An exposed isoleucine on a helix marks the site on this target, a polymerase beta nucleotidyltransferase domain-containing protein from an unclassified Candidatus Margulisiibacteriota bacterium. The binder is a nanobody. Every structure here, and every rise, fall or lack of change in binding, is computed rather than measured.

Target sequence: MTRQQYLEIIKNKIKKYNVLSVYIFGSYAKGTDQENSDIDLLMILDDDQQTEQVVNALSIELFPREYPIDILAYTRNQIKSKLKWNTFFQSIKKEGILIYGQDVIRVD

Starting nanobody: EVQLVESGGGLVQAGGFLRLSCELRGSTLSNSVIAWFRQAPGKEREFVAGMSSIPSYAEFVKGRFTISRDNAKSTVYLQMSSLKPEDTAIYFCARVEGSSLLTIRNRKFYWGRGTQVTVSS

A model of the two together, with the target as the first chain:
């Protein structure tokens, strides 16, 4: 299975959780990824959702993992503060690639 | 410490029914995600059904299995119907614990010992 095919599987599993957007970041987004590089995703949820429950559910549905993958999950309000003050999340805003849903981090 | 105890496995004919139970001992179901996995000989362990705030199922289930919970008994059930020989496997209950980190990378799986399901033709 290719990495792109695996990303499509992940996007399909995400659909049922009413996710606002997903960004890929890290080496993949910078074009510096290699075979077996991690897949790093930032998932943004609406503020009324329980991020821990969604992360736990995806953990069981993606076990075992075909590729090394990490998904960070935040609500829109939770990510707002991090985008303002945290250089790690500012780099995602700058370099992240939207792969699912609507762009909610670059529209202000 | 927290233990997961599976029961309800056995030998059944194709088309038959079984109900598997997963009891949490030493903890409650609150804030836990409980899932059923299975492993056939020579295959990797695969997801069957999970119970978070909502149930989820693997594609191969196709409506034949139903997951449910009874919080008072700290137990998660897998009701299996229309069983096929290809459903023959050891069925494992797993608990996924949350953490303060909102990332899939740091989720830890705790496994039961498994219960054998054998479906004869």
């Amino acid at each position: 299975m290719t990495r792109q095919q695996y990303l499509e599987i992940i996007k399909n599993k995400i659909k049922k959780y009413n996710v606002l957007s997903v960004y890929i970041f890290g080496s993949y987004a910078k074009g510096t990824d290699q075979e077996n590089s991690d897949i790093d995703l930032l998932m943004i949820l609406d503020d009324d959702q329980q991020t821990e429950q969604v992360v736990n559910a995806l953990s069981i549905e993606l076990f075992p993992r075909e590729y090394p993958i990490d998904i960070l999950a935040y609500t829109r309000n939770q990510i707002k503060s991090k985008l303002k003050w945290n250089t790690f999340f500012q780099s995602i805003k700058k370099e992240g690639i939207l792969i699912y849903g609507q762009d909610v981090i670059r529209v202000d | 410490e927290v233990q997961l105890v599976e029961s309800g496995g056995g030998l059944v004919q194709a088309g038959g029914f079984l109900r598997l139970s997963c009891e949490l001992r030493g903890s409650t179901l609150s804030n836990s995600v409980i899932a059923w996995f299975r492993q056939a000989p020579g295959k990797e362990r695969e997801f069957v059904a999970g119970m978070s705030s909502i149930p989820s199922y693997a594609e191969f289930v196709k409506g034949r299995f139903t997951i449910s919970r009874d919080n008072a008994k700290s137990t998660v059930y897998l009701q299996m119907s229309s069983l096929k020989p290809e459903d023959t496997a050891i069925y494992f209950c797993a608990r996924v614990e949350g953490s303060s980190l909102l990332t899939i990378r740091n989720r830890k799986f705790y496994w039961g010992r498994g219960t054998q399901v054998t479906v004869s033709s």

Residues are numbered sequentially along each chain, not by an antibody scheme. That isoleucine is the target's Ile60, initially surrounded by the binder's Val33, Ala35, Phe37, Phe47, Val96 and Phe109. Nearby, the binder's CDR3 loop runs along a target strand containing Asp70 and Ile71. Each mutant is made from, and compared with, the best design so far, called the working design.

## Mutant 1: S52T

What does an extra methyl group do in CDR2? The binder's Ser52 only grazes the target's Gln53 and Ala57.

Prediction: S52T is neutral. Threonine rests against the target's Ala57, but CDR3 loses hydrogen bonds to the target's Asp70 and Arg65, perhaps offsetting the gain.

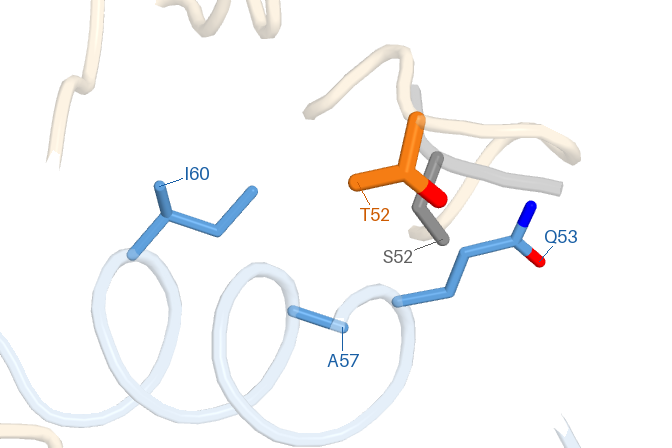
S52T beside the target's Gln53, Ala57 and Ile60, with the old side chain gray, the new one orange and target residues blue. Only one of the repeated predictions is pictured each time, with dashes for its possible hydrogen bonds; the discussion ignores those that don't recur across predictions.

## Mutant 2: S99T

How does the same swap fare in CDR3? The binder's Ser99 has no lasting contact with the target.

Prediction: Computed binding holds level. Threonine makes no steady contact either, which probably explains the indifference.

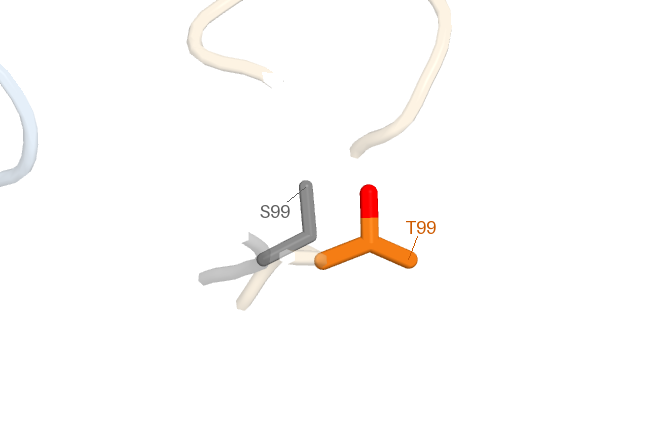
S99T, with no target residue near enough to draw.

## Mutant 3: T103G

What if a CDR3 side chain is removed? The binder's Thr103 hydrogen-bonds to the target's Asp70.

Prediction: Computed binding goes up, and T103G enters the working design. Glycine lies lightly against the target's Val55, Asp70, Ile71 and Leu72. The loop loses backbone hydrogen bonds to the target's Ala73 and Arg65, but gains one to Tyr74, while the binder's Ser100 meets the target's Glu52. Glycine's small size and flexibility may let the loop settle better along the strand.

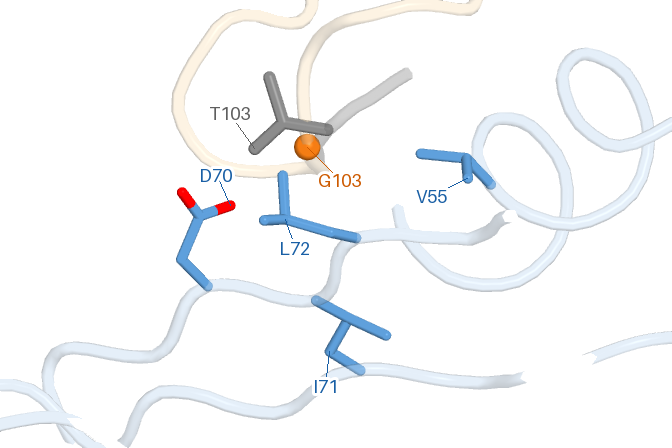
T103G with the target's Val55, Asp70, Ile71 and Leu72.

## Mutant 4: I104L

Does side-chain branching matter next door? The binder's Ile104 in CDR3 contacts the target's Val55, Ser59, Ile69, Asp70 and Ile71, and its backbone hydrogen-bonds to the last two.

Prediction: I104L is neutral and is not kept. Leucine retains those bonds and sits against the target's Leu58, Ser59 and Ile71. Either hydrophobic shape seems to fit between helix and strand.

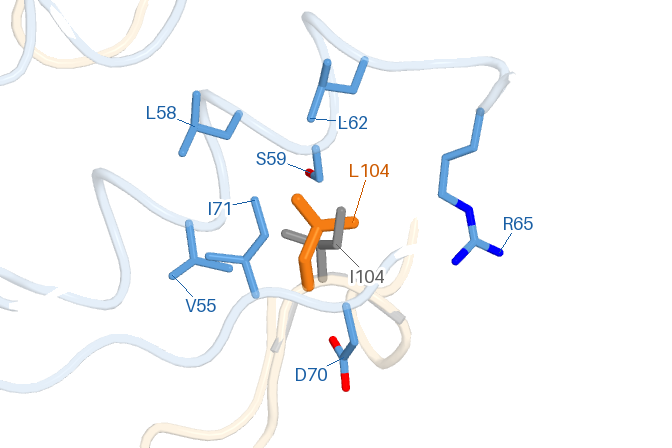
I104L among the target's Val55, Leu58, Ser59, Leu62, Arg65, Asp70 and Ile71.

## Mutant 5: G103A

What does a methyl group do at binder position 103? Gly103 currently skims the target's Val55 and strand residues 70 to 72.

Prediction: Predicted affinity falls. Alanine presses on the target's Asp70, and the binder's backbone loses hydrogen bonds to Asp70 and Tyr74. Even a tiny side chain may disturb the loop's fit.

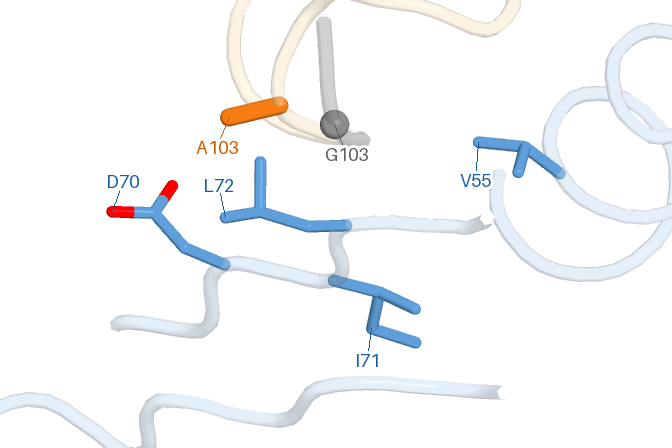
G103A near the target's Val55, Asp70, Ile71 and Leu72.

## Mutant 6: A35F+S100R+F109L

What happens when CDR1 and CDR3 change together? The binder's Ala35 touches the target's Ile60, Ser100 touches Glu52, and Phe109 covers Ser59, Ile60 and Phe63.

Prediction: The combination is strongly deleterious, with no reliable bound arrangement to inspect. Phe35 might crowd the target's Ile60, and Leu109 might cover it less well, but no single mutation can be blamed.

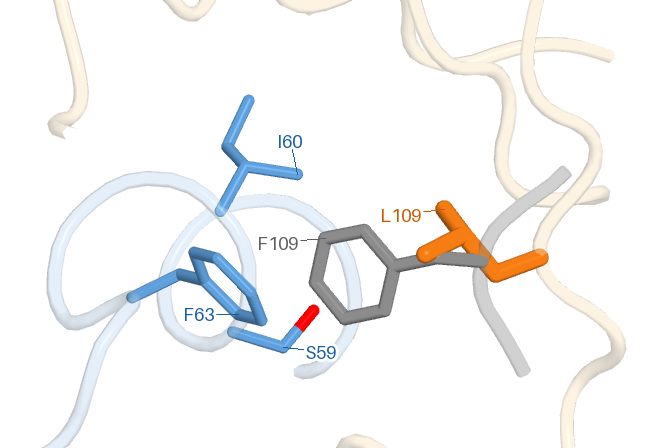
F109L, with the mutant laid onto the earlier design's pose, beside the target's Ser59, Ile60 and Phe63.

## Mutant 7: S56N

Can an amide stand in for a hydroxyl? The binder's Ser56 in CDR2 lies against the target's Glu61 and hydrogen-bonds to it.

Prediction: Computed binding goes down. Asparagine keeps both interactions, so the contacts do not explain the drop.

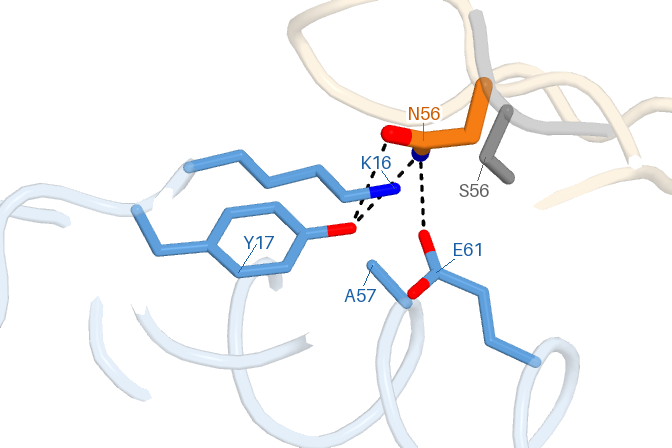
S56N with the target's Lys16, Tyr17, Ala57 and Glu61.

## Mutant 8: N31Q

What about a longer amide in CDR1? The binder's Asn31 has a backbone hydrogen bond to the target's Gln53.

Prediction: No real change in binding is expected. The bond persists with glutamine, plausibly because it relies on the main chain.

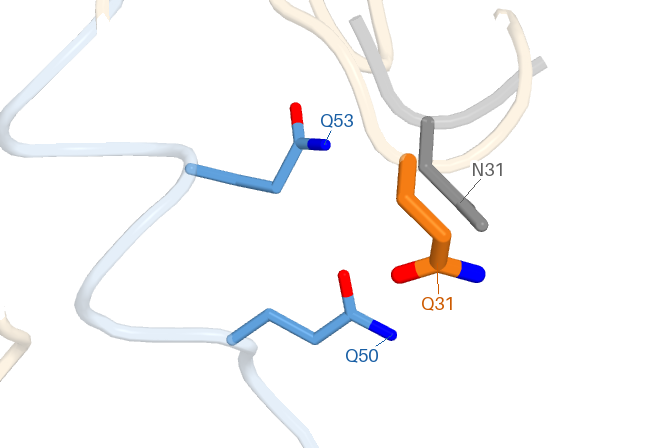
N31Q near the target's Gln50 and Gln53.

## Mutant 9: I54L

Does hydrophobic shape matter in CDR2? The binder's Ile54 just brushes the target's Tyr17.

Prediction: I54L is neutral. Leucine has no steady target contact, so that faint touch apparently contributes little.

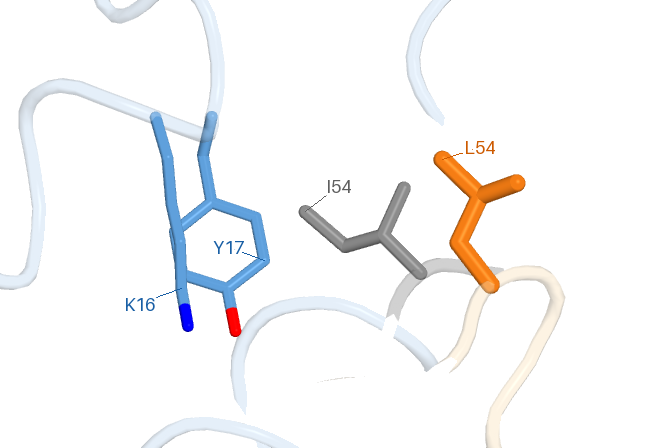
I54L near the target's Lys16 and Tyr17.

## Mutant 10: V33A+L101R+I104L

How does a smaller CDR1 residue combine with CDR3 changes? The binder's Val33 contacts the target's Asn56 and Ile60, and Leu101 bonds through its backbone to Tyr74. The binder's Ile104 sits between the target's helix and strand.

Prediction: Predicted affinity rises, and all three mutations are carried forward. Ala33 keeps only the target's Asn56, Arg101 scarcely reaches Tyr74, and Leu104 contacts Leu58, Ser59, Arg65 and Ile71 with its backbone bonds intact. The binder's Ser52 now hydrogen-bonds to the backbone of the target's Gln53 and rests on Ala57, while the binder's Asn31 loses its bond.

A smaller residue 33 may let CDR2 approach the helix. I104L alone was neutral, but the other mutations are not isolated, so the credit belongs to the set.

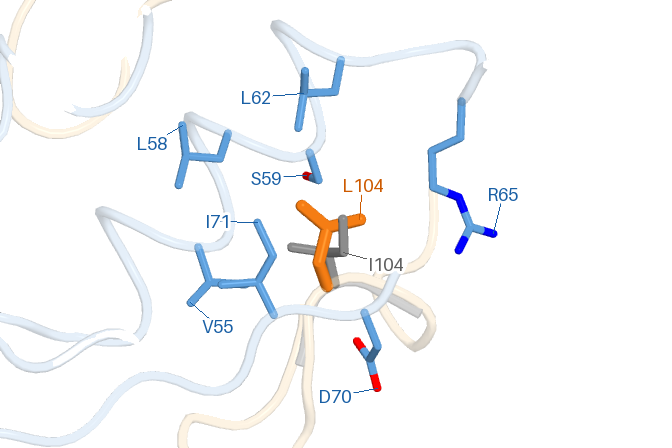
I104L in this combination, with the target's Val55, Leu58, Ser59, Leu62, Arg65, Asp70 and Ile71.

## Mutant 11: G103K

What does a positive charge do beside an aspartate? The binder's Gly103 makes only glancing contact with the target's Val55, Asp70, Ile71 and Leu72.

Prediction: G103K is deleterious. Lysine leans on the target's Asp70 without forming a salt bridge, and the binder's Ser52 loses its helix contacts. Threonine, alanine and lysine all trail glycine, suggesting a need for minimal bulk or a flexible backbone.

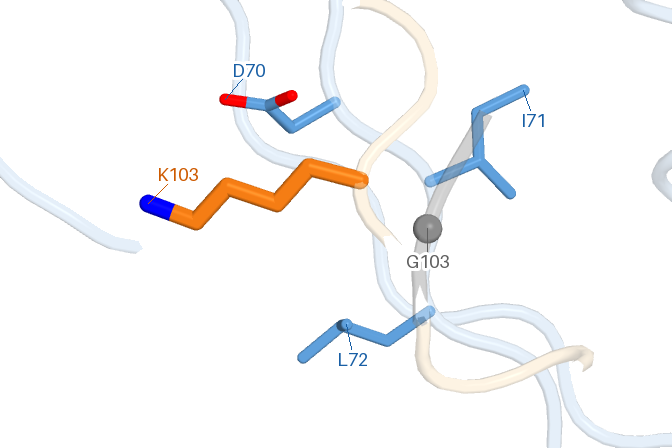
G103K beside the target's Asp70, Ile71 and Leu72.

## Mutant 12: A33F

How does an aromatic ring fare in CDR1? The binder's Ala33 touches the target's Asn56.

Prediction: Down goes computed binding. Phenylalanine spreads over the target's Gln53, Asn56, Ala57 and Ile60, but the binder's Ser52 and Ile54 lose their contacts. The ring probably gains its own contacts by pushing CDR2 away.

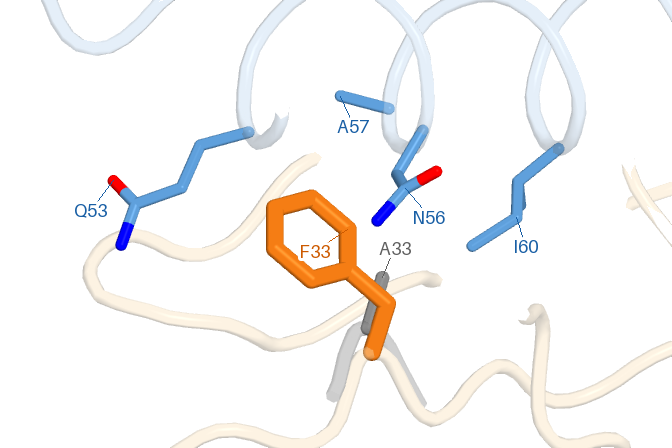
A33F against the target's Gln53, Asn56, Ala57 and Ile60.

## Mutant 13: R107L

Can leucine replace a CDR3 arginine? The binder's Arg107 lies across the target's Val55 and Ser59 and hydrogen-bonds to Asn56.

Prediction: Predicted affinity falls sharply, and no convincing complex emerges. Leucine is shorter and its side chain cannot hydrogen-bond, so arginine's reach and polar tip are likely what is missed.

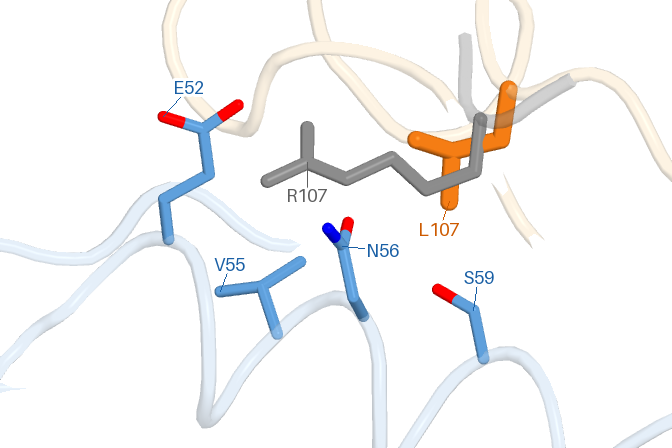
R107L with the target's Glu52, Val55, Asn56 and Ser59.

## Mutant 14: R101Q

What does the charge at binder position 101 contribute? This CDR3 arginine hardly touches the target's Tyr74.

Prediction: R101Q is neutral, so arginine stays. Glutamine makes the same faint contact, suggesting that the charge matters little.

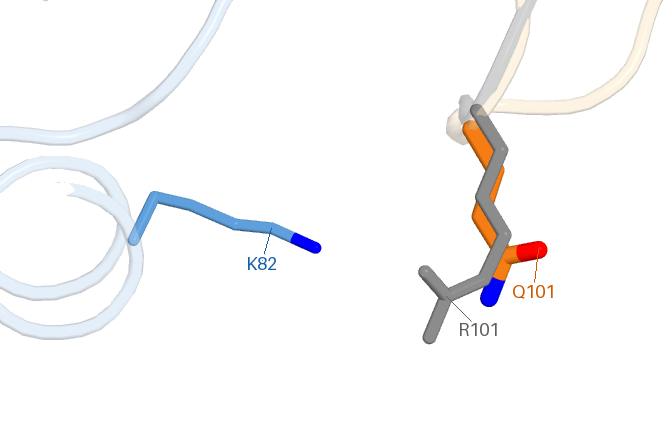
R101Q near the target's Lys82.

## Mutant 15: E97G+R101L+L104N

What if polarity is redistributed along CDR3? The binder's Glu97 and Arg101 graze the target's Asn56 and Tyr74, respectively. The binder's Leu104 nestles among the target's Leu58, Ser59, Arg65 and Ile71.

Prediction: Computed binding goes down steeply, leaving the docking too uncertain to read. Polar Asn104 in a largely hydrophobic niche is a plausible cause, though Gly97 could also loosen the loop. Their effects cannot be separated.

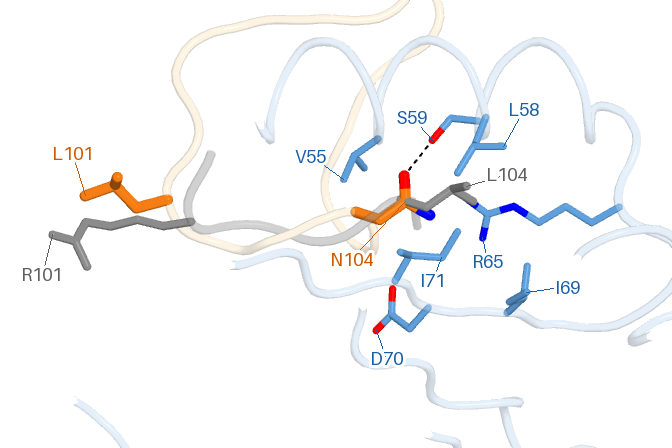
L104N and R101L with the target's Val55, Leu58, Ser59, Arg65, Ile69, Asp70 and Ile71.

## Mutant 16: S53F

How does an aromatic ring fare in CDR2? The binder's Ser53 makes only slight contact with the target's Gln53.

Prediction: S53F is beneficial and joins the working design. Phenylalanine settles against the target's Tyr17, Gln53 and Val54, probably burying nonpolar surface that serine cannot reach. The binder's Arg105 also loses a close, like-charge contact with the target's Arg65.

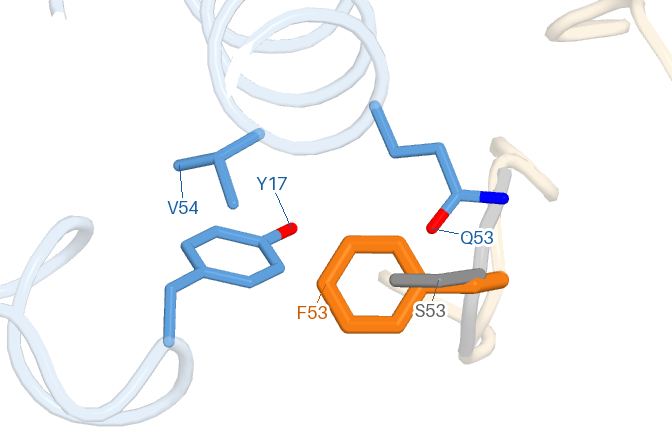
S53F against the target's Tyr17, Gln53 and Val54.

## Mutant 17: A33V+F53Y+S100G

What do small changes in every CDR add up to? The binder's Ala33 touches the target's Asn56, Phe53 covers Tyr17, Gln53 and Val54, and Ser100 skims Thr51, Glu52 and Ala73.

Prediction: Together they are deleterious. Val33 adds contact with the target's Gln53, and Tyr53 and Gly100 form backbone hydrogen bonds to its Gln53 and Glu52. However, Tyr53 leaves the target's Val54, the binder's Ser52 loses its helix contacts, and Arg105 loses a salt bridge to the target's Asp40. Bulk at position 33 may again hinder CDR2, but this is not isolated.

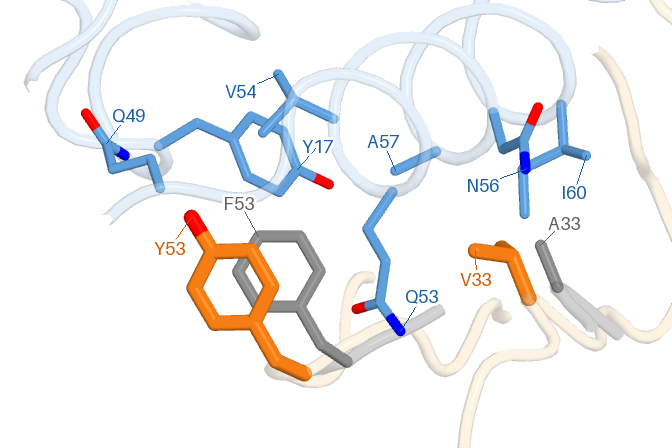
F53Y and A33V with the target's Tyr17, Gln49, Gln53, Val54, Asn56, Ala57 and Ile60.

## Mutant 18: L102R

What does another CDR3 charge do? The binder's Leu102 now has no persistent target contact.

Prediction: Predicted affinity stays about the same, and leucine is retained. Arginine finds no steady partner either, so it probably has little to affect.

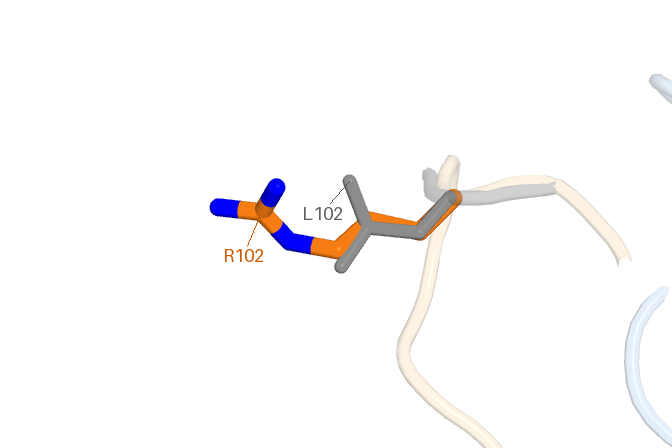
L102R, with no target residue close enough to show.

## What this target wants

The best design is mutant 16, carrying V33A+S53F+L101R+T103G+I104L. Its predicted binding is far better than the starting nanobody's, and its interface is modelled with moderate confidence.

Final sequence: EVQLVESGGGLVQAGGFLRLSCELRGSTLSNSAIAWFRQAPGKEREFVAGMSFIPSYAEFVKGRFTISRDNAKSTVYLQMSSLKPEDTAIYFCARVEGSSRLGLRNRKFYWGRGTQVTVSS

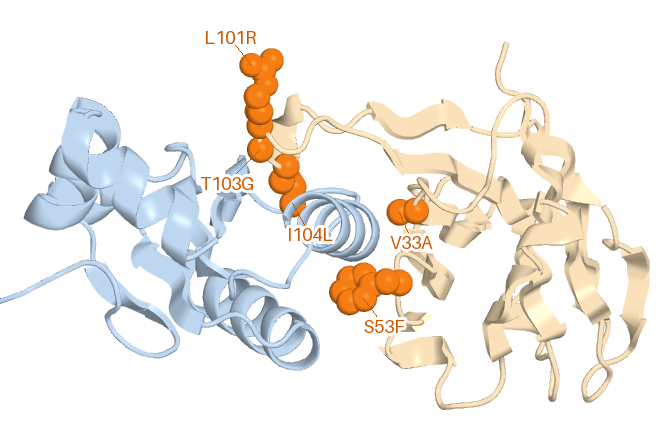
The final complex, with the target pale blue, the binder pale orange and side chains that differ from the start as orange spheres.

The predictions favor a hydrophobic cradle for the target's Ile60 and Phe63, built from the binder's Ala35, Phe37, Phe47, Val96, Phe109 and Trp111, though none is tested alone. In CDR2 they favor phenylalanine at 53, facing the target's Tyr17 and Val54, and serine over asparagine at 56, facing Glu61. A small binder residue at 33 appears to leave Ser52 room to reach the helix.

In CDR3, they favor glycine at 103, leucine or isoleucine at 104 with its backbone paired to the target's Ile71, and arginine at 107 reaching the target's Asn56. The binder's Arg105, never mutated, forms modelled salt bridges with the target's Asp38 and Asp40. Binder positions 31, 54, 99, 101 and 102 tolerate the single swaps tried.

The predictions argue against side chains at binder position 103, a ring at 33 and leucine at 107. Less certainly, because these come only in combinations, they discourage bulk at 35, a smaller residue at 109 and a polar one at 104.